# Mutating a minibinder against a nucleotidyl transferase domain protein

The target is a polymerase nucleotidyl transferase domain-containing protein from the TACK group.

Target sequence: MSFDIYIEEGEKALEALRKYREVAEKVKEAARKIAGNAKVYVFGSALTGRYTAASDIDILIVADIGKEEATLLKAEIYKTVDAPVEVHVATQEQFERWYKRFIHRLEEI

Starting binder: MILEFTNGDLTDISFEKKEDNLIFRFVVNDGETVEVEVDEEEMGMDAEEAEMMLYFLKQGLAKVIVDVEENTLEVEPLDEEEQ

In silico complex, binder last:
Amino acid sequence: MSFDIYIEEGEKALEALRKYREVAEKVKEAARKIAGNAKVYVFGSALTGRYTAASDIDILIVADIGKEEATLLKAEIYKTVDAPVEVHVATQEQFERWYKRFIHRLEEI
Amino acid sequence: MILEFTNGDLTDISFEKKEDNLIFRFVVNDGETVEVEVDEEEMGMDAEEAEMMLYFLKQGLAKVIVDVEENTLEVEPLDEEEQ
Repeated sequence: MSFDIYIEEGEKALEALRKYREVAEKVKEAARKIAGNAKVYVFGSALTGRYTAASDIDILIVADIGKEEATLLKAEIYKTVDAPVEVHVATQEQFERWYKRFIHRLEEI
Repeated sequence: MILEFTNGDLTDISFEKKEDNLIFRFVVNDGETVEVEVDEEEMGMDAEEAEMMLYFLKQGLAKVIVDVEENTLEVEPLDEEEQ
């Protein structure tokens, strides 16, 4: 019984990683309700295909909001999105200086 | 002396804020520690950006260049061809 549960959860996690765009669209919807003009990107193993069932979908939300609002945004997404995501929030300046500069592949959703 | 570090060169990376300065601490695999203290304003880097630099360094996406004599720190992205 416990082995079957682990196998089933691993298959569910791999399905989410395979359909990462659908997951990211849900994140984008939630983010835009809180931070209107938010842009959403995917990067990392979900995008490259080099993932396991233990991997998270790396999602970057670009919105010009303060640290407290960013924390609340992350909490809301983790509460409402039923998928293994790792959420990053950046201002446009942080996106340009760090994410865009250092990450080789970013896919805008 | 100019030193370059990628994630593979280090066993630990940290910083702390001391008034208007950031003190970066790089623990090298051979056991040596390299410290550099930089002025936040002169470097254009606050504590939040220092955390971002550490994140990208820990992910293997960046290298840091430390000039021990000038007390400067620079961070550059890594290309796949360079690594």

All structures and binding changes here are computed predictions, not laboratory measurements.

## p.Glu48Gln, p.Glu49Tyr, p.Ala62Met

Q: In the binder's first helix, Glu48 pairs with target Lys67 and hydrogen-bonds to Gln94, while Glu49 pairs with target Arg97 and touches Trp98. Binder strand residue Ala62 meets target Phe102. What does mutating all three do?

A: Predicted binding is much weaker, so the starting binder remains the parent sequence. Tyr49 and Met62 touch target Trp98, but both salt bridges disappear, a likely part of the cost.

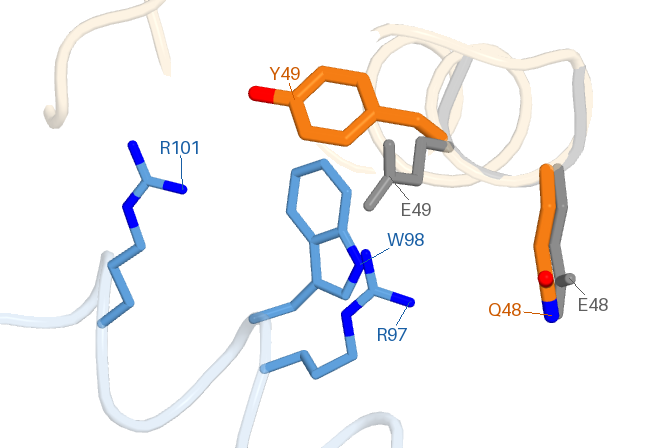
Binder mutations p.Glu49Tyr and p.Glu48Gln appear with the old binder overlaid on the new pose, old side chains gray, new ones orange, and target Arg97, Trp98 and Arg101 blue. Each close-up shows one of several predicted models, with close polar atoms joined by dashes; the text follows the consensus of the predictions, so the two can differ.

## p.Gly44Trp, p.Met52Val, p.Leu78Tyr, p.Glu80His

Q: Binder helix residue Met52 lies against target Gln94, Trp98 and Tyr99. In the binder's loops, Gly44 and Leu78 form backbone hydrogen bonds to target Arg97 and His104 respectively, and Glu80 grazes that histidine. How does this variant fare?

A: Computed binding goes down. Val52 reaches only target Trp98, and Tyr78 loses the backbone bond; either loss could contribute.

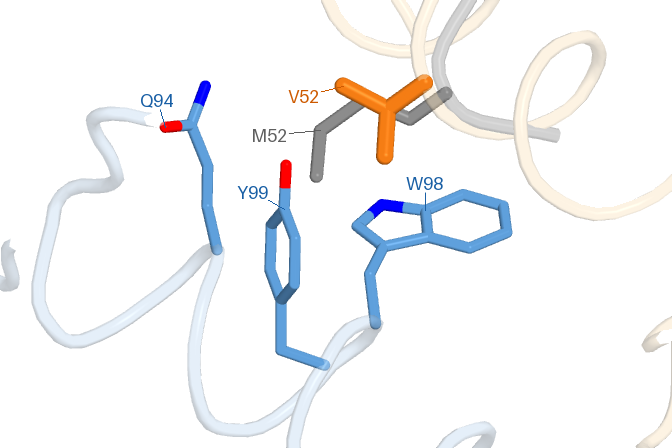
Mutation p.Met52Val is shown with target Gln94, Trp98 and Tyr99.

## p.Glu76Ile

Q: Binder strand residue Glu76 only brushes target Arg101 and Phe102. Does isoleucine make a difference?

A: The predicted effect is positive, and this becomes the parent sequence. Ile76 remains peripheral, so its own contacts do not explain the gain, though binder Glu49 adds a hydrogen bond to target Trp98.

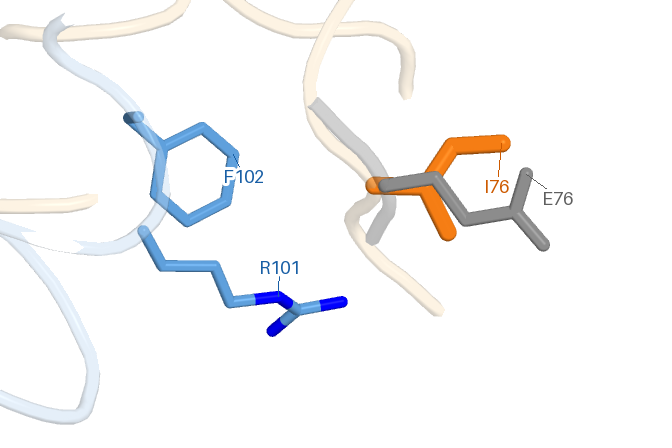
Mutation p.Glu76Ile appears beside target Arg101 and Phe102.

## p.Glu16Arg, p.Glu49Asp, p.Tyr55Phe, p.Gln59Arg

Q: On the binder helix, Glu49 engages target Arg97 and Trp98, and Tyr55 rests on target His88. Binder Glu16 and Gln59 have no lasting target contact. What follows from these mutations?

A: The modelled interaction gets stronger, and all four are carried forward. Asp49 keeps the same partners, Phe55 adds target Phe43, and Arg59 forms salt bridges with target Asp58 and Glu86. Matching that acidic patch plausibly helps, though no mutation is isolated.

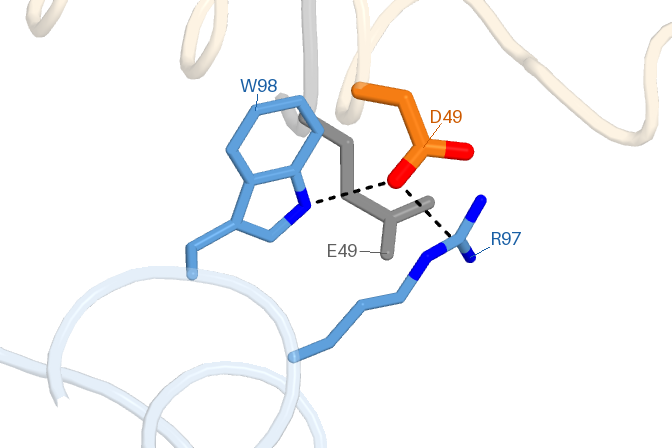
Target Arg97 and Trp98 are drawn around p.Glu49Asp.

## p.Glu48Asp, p.Phe55Tyr, p.Ala62Val, p.Val75Ser

Q: Binder Glu48 pairs with target Lys67, and Phe55 touches target Phe43 and His88. Binder strand residues Ala62 and Val75 meet target Phe102, with Val75 also contacting target Trp98 and Arg101. What happens when all four change?

A: Computed binding holds about level, and the parent sequence stays. Tyr55 hydrogen-bonds to target His88 but leaves Phe43, and Asp48 loses the salt bridge. New contacts elsewhere may compensate.

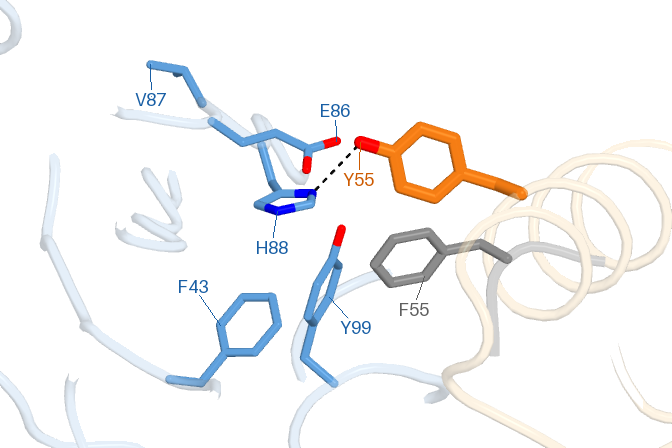
Mutation p.Phe55Tyr appears with target Phe43, Glu86, Val87, His88 and Tyr99.

## p.Asp49Glu, p.Phe56Tyr, p.Gln83Leu

Q: Binder helix residue Phe56 nestles among target Trp98, Tyr99, Phe102 and Ile103. Binder Asp49 engages target Arg97 and Trp98, while terminal Gln83 skims target Phe102 and His104. What is the predicted effect?

A: It is strongly negative. The binder cannot be placed reliably, so its new contacts are unknown. Burying the Tyr56 hydroxyl in a hydrophobic patch is one possible cause.

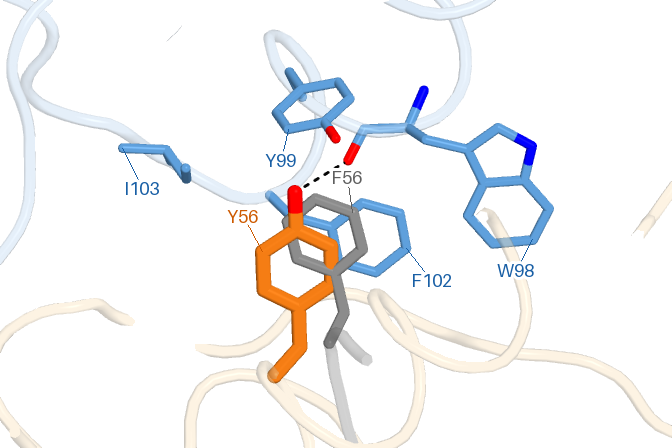
Target Trp98, Tyr99, Phe102 and Ile103 are shown with p.Phe56Tyr.

## p.Met53Leu, p.Phe55Lys, p.Phe56Met, p.Glu80Lys

Q: Binder Met53 touches target Trp98, Phe55 meets target Phe43 and His88, Phe56 fills the hydrophobic patch, and Glu80 rests on target His104. Are these mutations expected to help or hurt?

A: Together they are expected to hurt. Lys55 trades its ring contacts for a hydrogen bond to target Tyr99, and Met56 misses target Ile103. Reduced hydrophobic packing is a plausible reason.

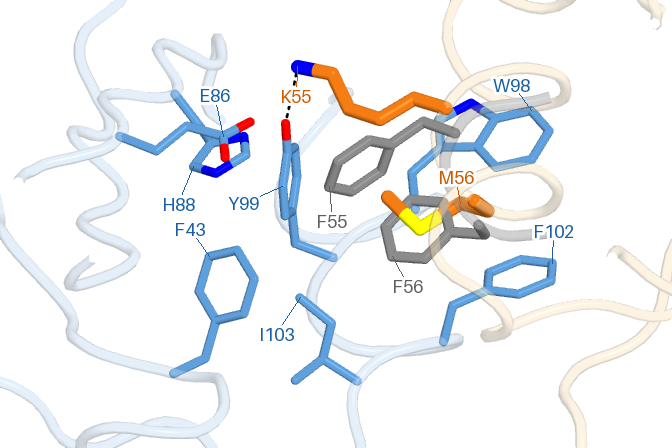
Mutations p.Phe56Met and p.Phe55Lys appear with target Phe43, Glu86, His88, Trp98, Tyr99, Phe102 and Ile103.

## p.Asp49Tyr, p.Met53Phe, p.Phe56Leu

Q: All three binder helix residues touch target Trp98, and Asp49 also pairs with target Arg97. How does the interface respond?

A: Computed binding drops sharply. Tyr49 cannot form the salt bridge, Phe53 loses steady contact, and Leu56 keeps only target Trp98 and Phe102. The lost charge and two bulky new rings may unsettle the helix's fit.

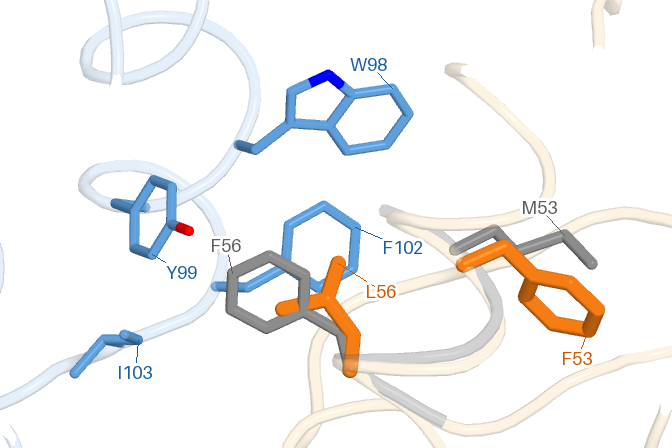
Mutations p.Phe56Leu and p.Met53Phe are drawn with target Trp98, Tyr99, Phe102 and Ile103.

## p.Met52Ile, p.Phe56Leu, p.Leu61Tyr

Q: Binder Met52 contacts target Trp98 and Tyr99, Phe56 occupies the hydrophobic patch, and loop residue Leu61 grazes target Phe102 and Ile103. What does this repacking do?

A: Predicted binding is stronger, giving a new parent sequence. Ile52 adds target Gln94, Leu56 gives up only target Tyr99, and Tyr61 lies against target Phe43 and Ile103. The trio probably covers this surface better, though individual contributions are unresolved.

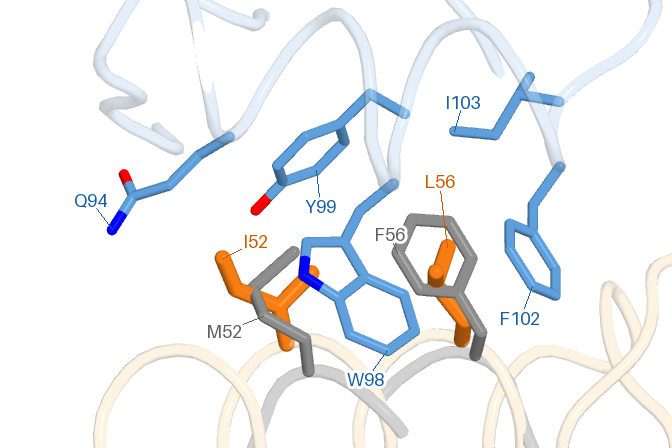
Mutations p.Phe56Leu and p.Met52Ile appear with target Gln94, Trp98, Tyr99, Phe102 and Ile103.

## p.Met53Tyr

Q: Binder Met53 leans on target Trp98 from the helix. How does an aromatic ring compare?

A: The modelled interaction gets weaker. Tyr53 still touches the tryptophan, so the contacts offer no explanation; a rigid ring may fit less comfortably than flexible methionine.

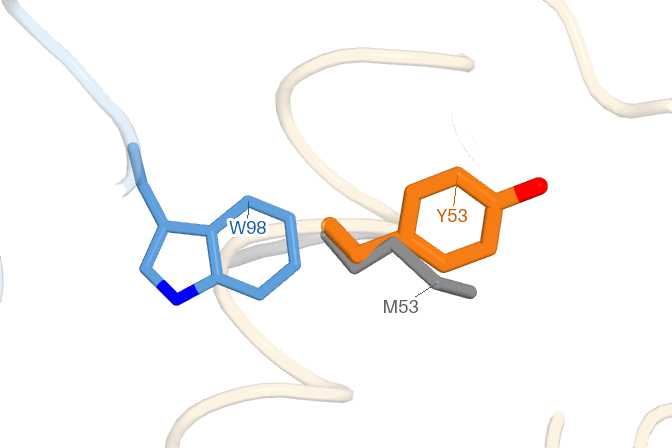
Mutation p.Met53Tyr is shown beside target Trp98.

## p.Phe15His, p.Met53Ala, p.Leu54Ala, p.Val68Leu

Q: Of these binder residues, only Met53 steadily touches the target, at Trp98. What does this variant do?

A: Predicted binding is about the same, and the mutations are not kept. Ala53 still reaches the tryptophan, suggesting that a long side chain is unnecessary here.

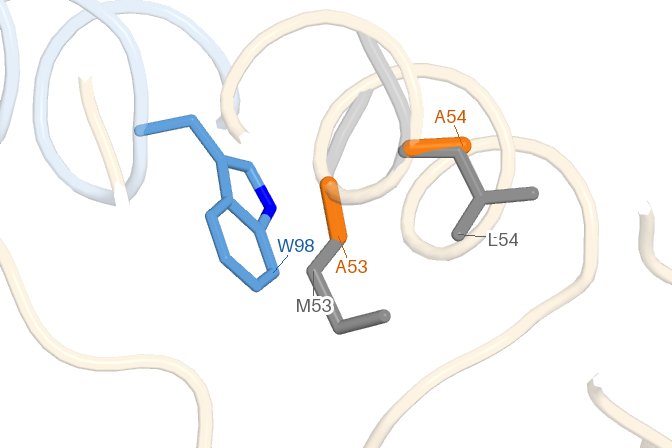
Mutations p.Met53Ala and p.Leu54Ala appear with target Trp98.

## p.Glu19Gly, p.Thr33Ile, p.Glu48Asp

Q: Binder Glu48 now hydrogen-bonds to target Gln94, while the binder's Glu19 (loop) and Thr33 (strand) lack stable target contacts. Does computed binding move?

A: Hardly, and the parent sequence stays. Asp48 exchanges the hydrogen bond for a salt bridge with target Lys67, apparently an even trade.

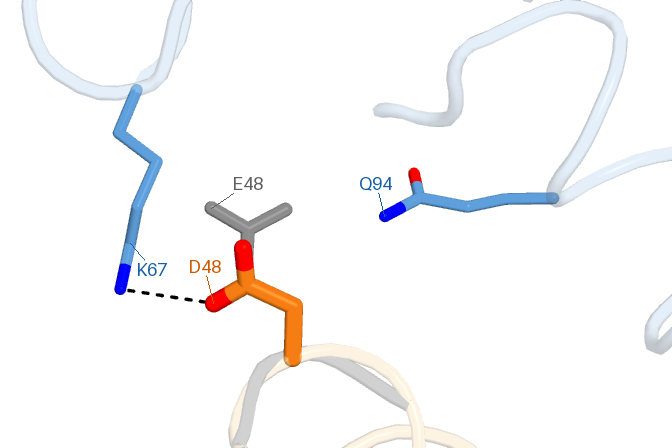
Target Lys67 and Gln94 are drawn with p.Glu48Asp.

## p.Ala62Arg

Q: Binder Ala62 sits on a strand against target Phe102. What does arginine do there?

A: Predicted binding is far weaker. Arg62 still touches the ring, so no lost contact accounts for this. A long, charged side chain probably suits this nonpolar spot poorly.

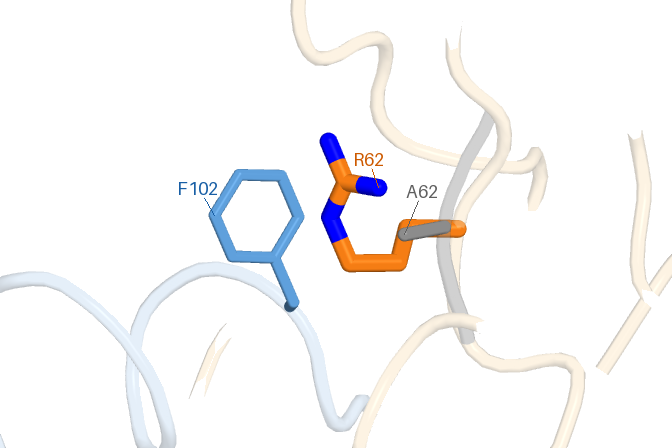
Mutation p.Ala62Arg is shown against target Phe102.

## p.Glu80Lys

Q: Binder loop residue Glu80 rests on target His104 and makes a backbone hydrogen bond to it. Does reversing the charge matter?

A: The predicted effect is roughly neutral, and glutamate stays. Lys80 only brushes the histidine, suggesting this contact contributes little.

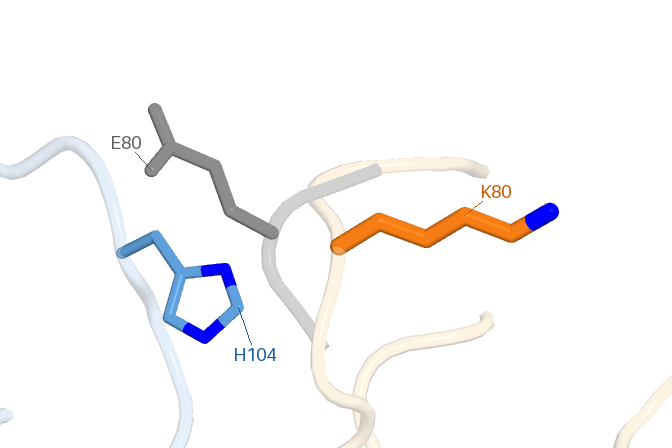
Mutation p.Glu80Lys appears beside target His104.

## p.Asp49Glu, p.Phe55Tyr, p.Leu56Phe

Q: Binder Asp49 engages target Arg97 and Trp98; Phe55 touches target Phe43, His88 and Tyr99; Leu56 meets target Trp98, Phe102 and Ile103. What if all three revert to the starting residues?

A: Computed binding goes down. Phe56 gains target Tyr99, but binder Ile52 loses it, and Tyr55 retains only target His88. Glu49 keeps its polar bonds but no longer lies against target Trp98. Poorer combined packing may be responsible.

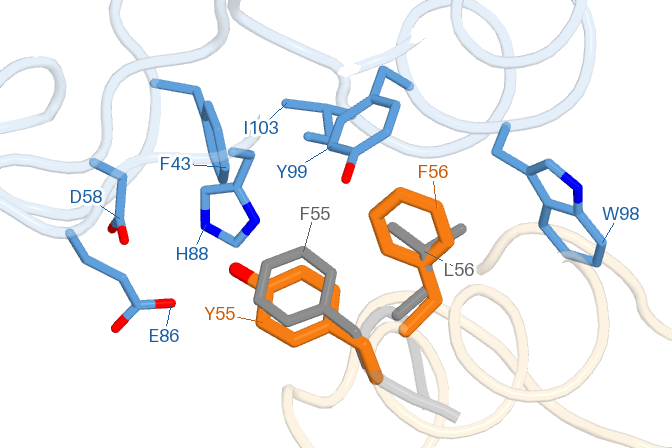
Mutations p.Leu56Phe and p.Phe55Tyr appear with target Phe43, Asp58, Glu86, His88, Trp98, Tyr99 and Ile103.

## p.Leu56Val

Q: Binder Leu56 spans target Trp98, Phe102 and Ile103. What does shortening it do?

A: The modelled interaction is essentially unchanged, and leucine stays. Val56 reaches only target Phe102; neighbouring binder residues may cover the patch well enough.

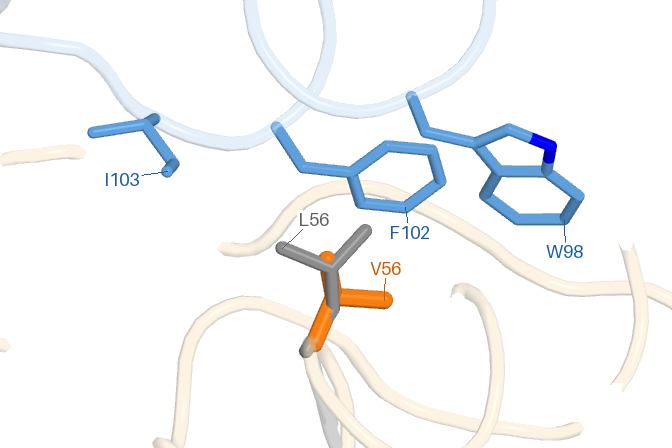
Target Trp98, Phe102 and Ile103 are drawn around p.Leu56Val.

## p.Ile13Val, p.Met43Gln, p.Glu48Asp

Q: Binder strand residue Ile13 has no lasting target contact, loop residue Met43 skims target Arg97, and Glu48 hydrogen-bonds to target Gln94. How does this variant compare?

A: Predicted binding is similar, so the parent sequence stands. Gln43 remains peripheral, and Asp48 again pairs with target Lys67, suggesting either acid serves.

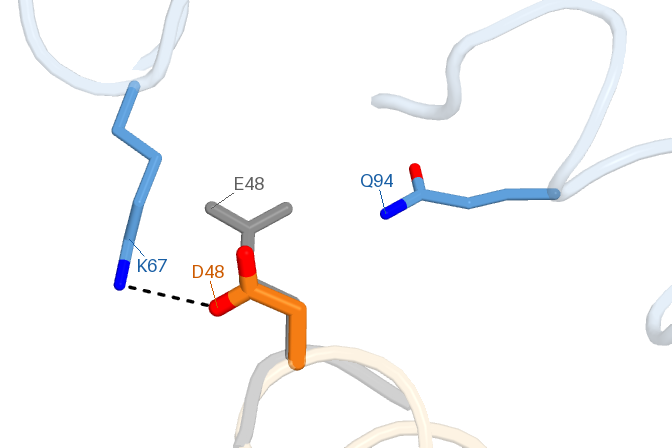
Mutation p.Glu48Asp is shown with target Lys67 and Gln94.

## p.Glu80His

Q: Binder Glu80 meets target His104 through packing and a backbone hydrogen bond. What does histidine offer?

A: Computed binding stays about level, and the mutation is not kept. His80 preserves both contacts and adds a hydrogen bond, which may merely replace one with water.

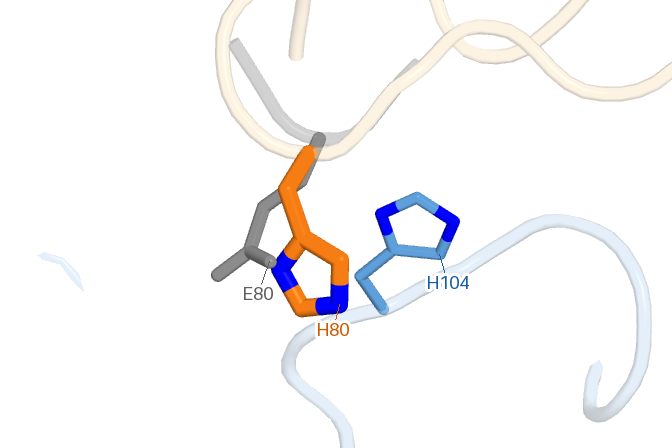
Target His104 is drawn beside p.Glu80His.

## The resulting design

The best design carries p.Glu16Arg, p.Glu49Asp, p.Met52Ile, p.Tyr55Phe, p.Phe56Leu, p.Gln59Arg, p.Leu61Tyr and p.Glu76Ile. Its interface is confidently modelled, and its predicted binding is far stronger than the starting binder's.

Final sequence: MILEFTNGDLTDISFRKKEDNLIFRFVVNDGETVEVEVDEEEMGMDAEDAEIMLFLLKRGYAKVIVDVEENTLEVIPLDEEEQ

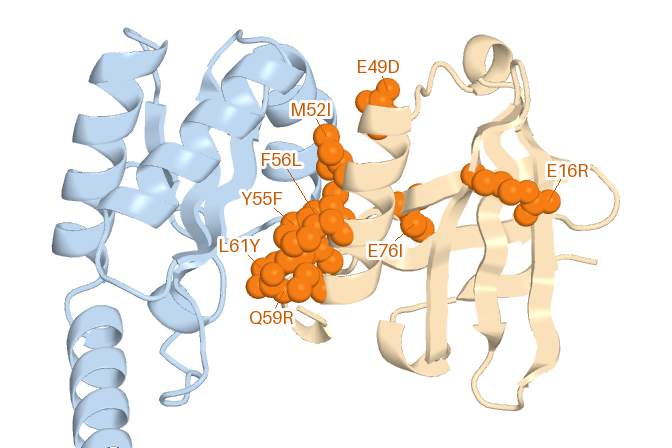
The final complex shows the target in pale blue and the binder in pale orange, with side chains that differ from the start as orange spheres.

## What this target wants

The predictions favor hydrophobic coverage of target Trp98, Tyr99, Phe102 and Ile103, extending to Phe43 and His88. The binder supplies this with aliphatic Ile52 and Leu56 (valine also serves at 56) and aromatic Phe55 and Tyr61, supported by Met45, Val75, Pro77 and a small Ala62.

Around that core, they favor complementary charges: binder Asp49 facing target Arg97, and binder Arg59 facing target Asp58 and Glu86. These choices, like most in the core, arrive in groups, so their separate value is inferred. Isoleucine at binder position 76 is expected to help by itself, while position 48 accepts either acid and position 80 tolerates lysine or histidine.

The predictions disfavor arginine at binder position 62 and tyrosine at 53, where methionine or alanine fits. Less directly, combined variants argue against tyrosine at 49 or 56, phenylalanine at 53, valine at 52 and lysine at 55.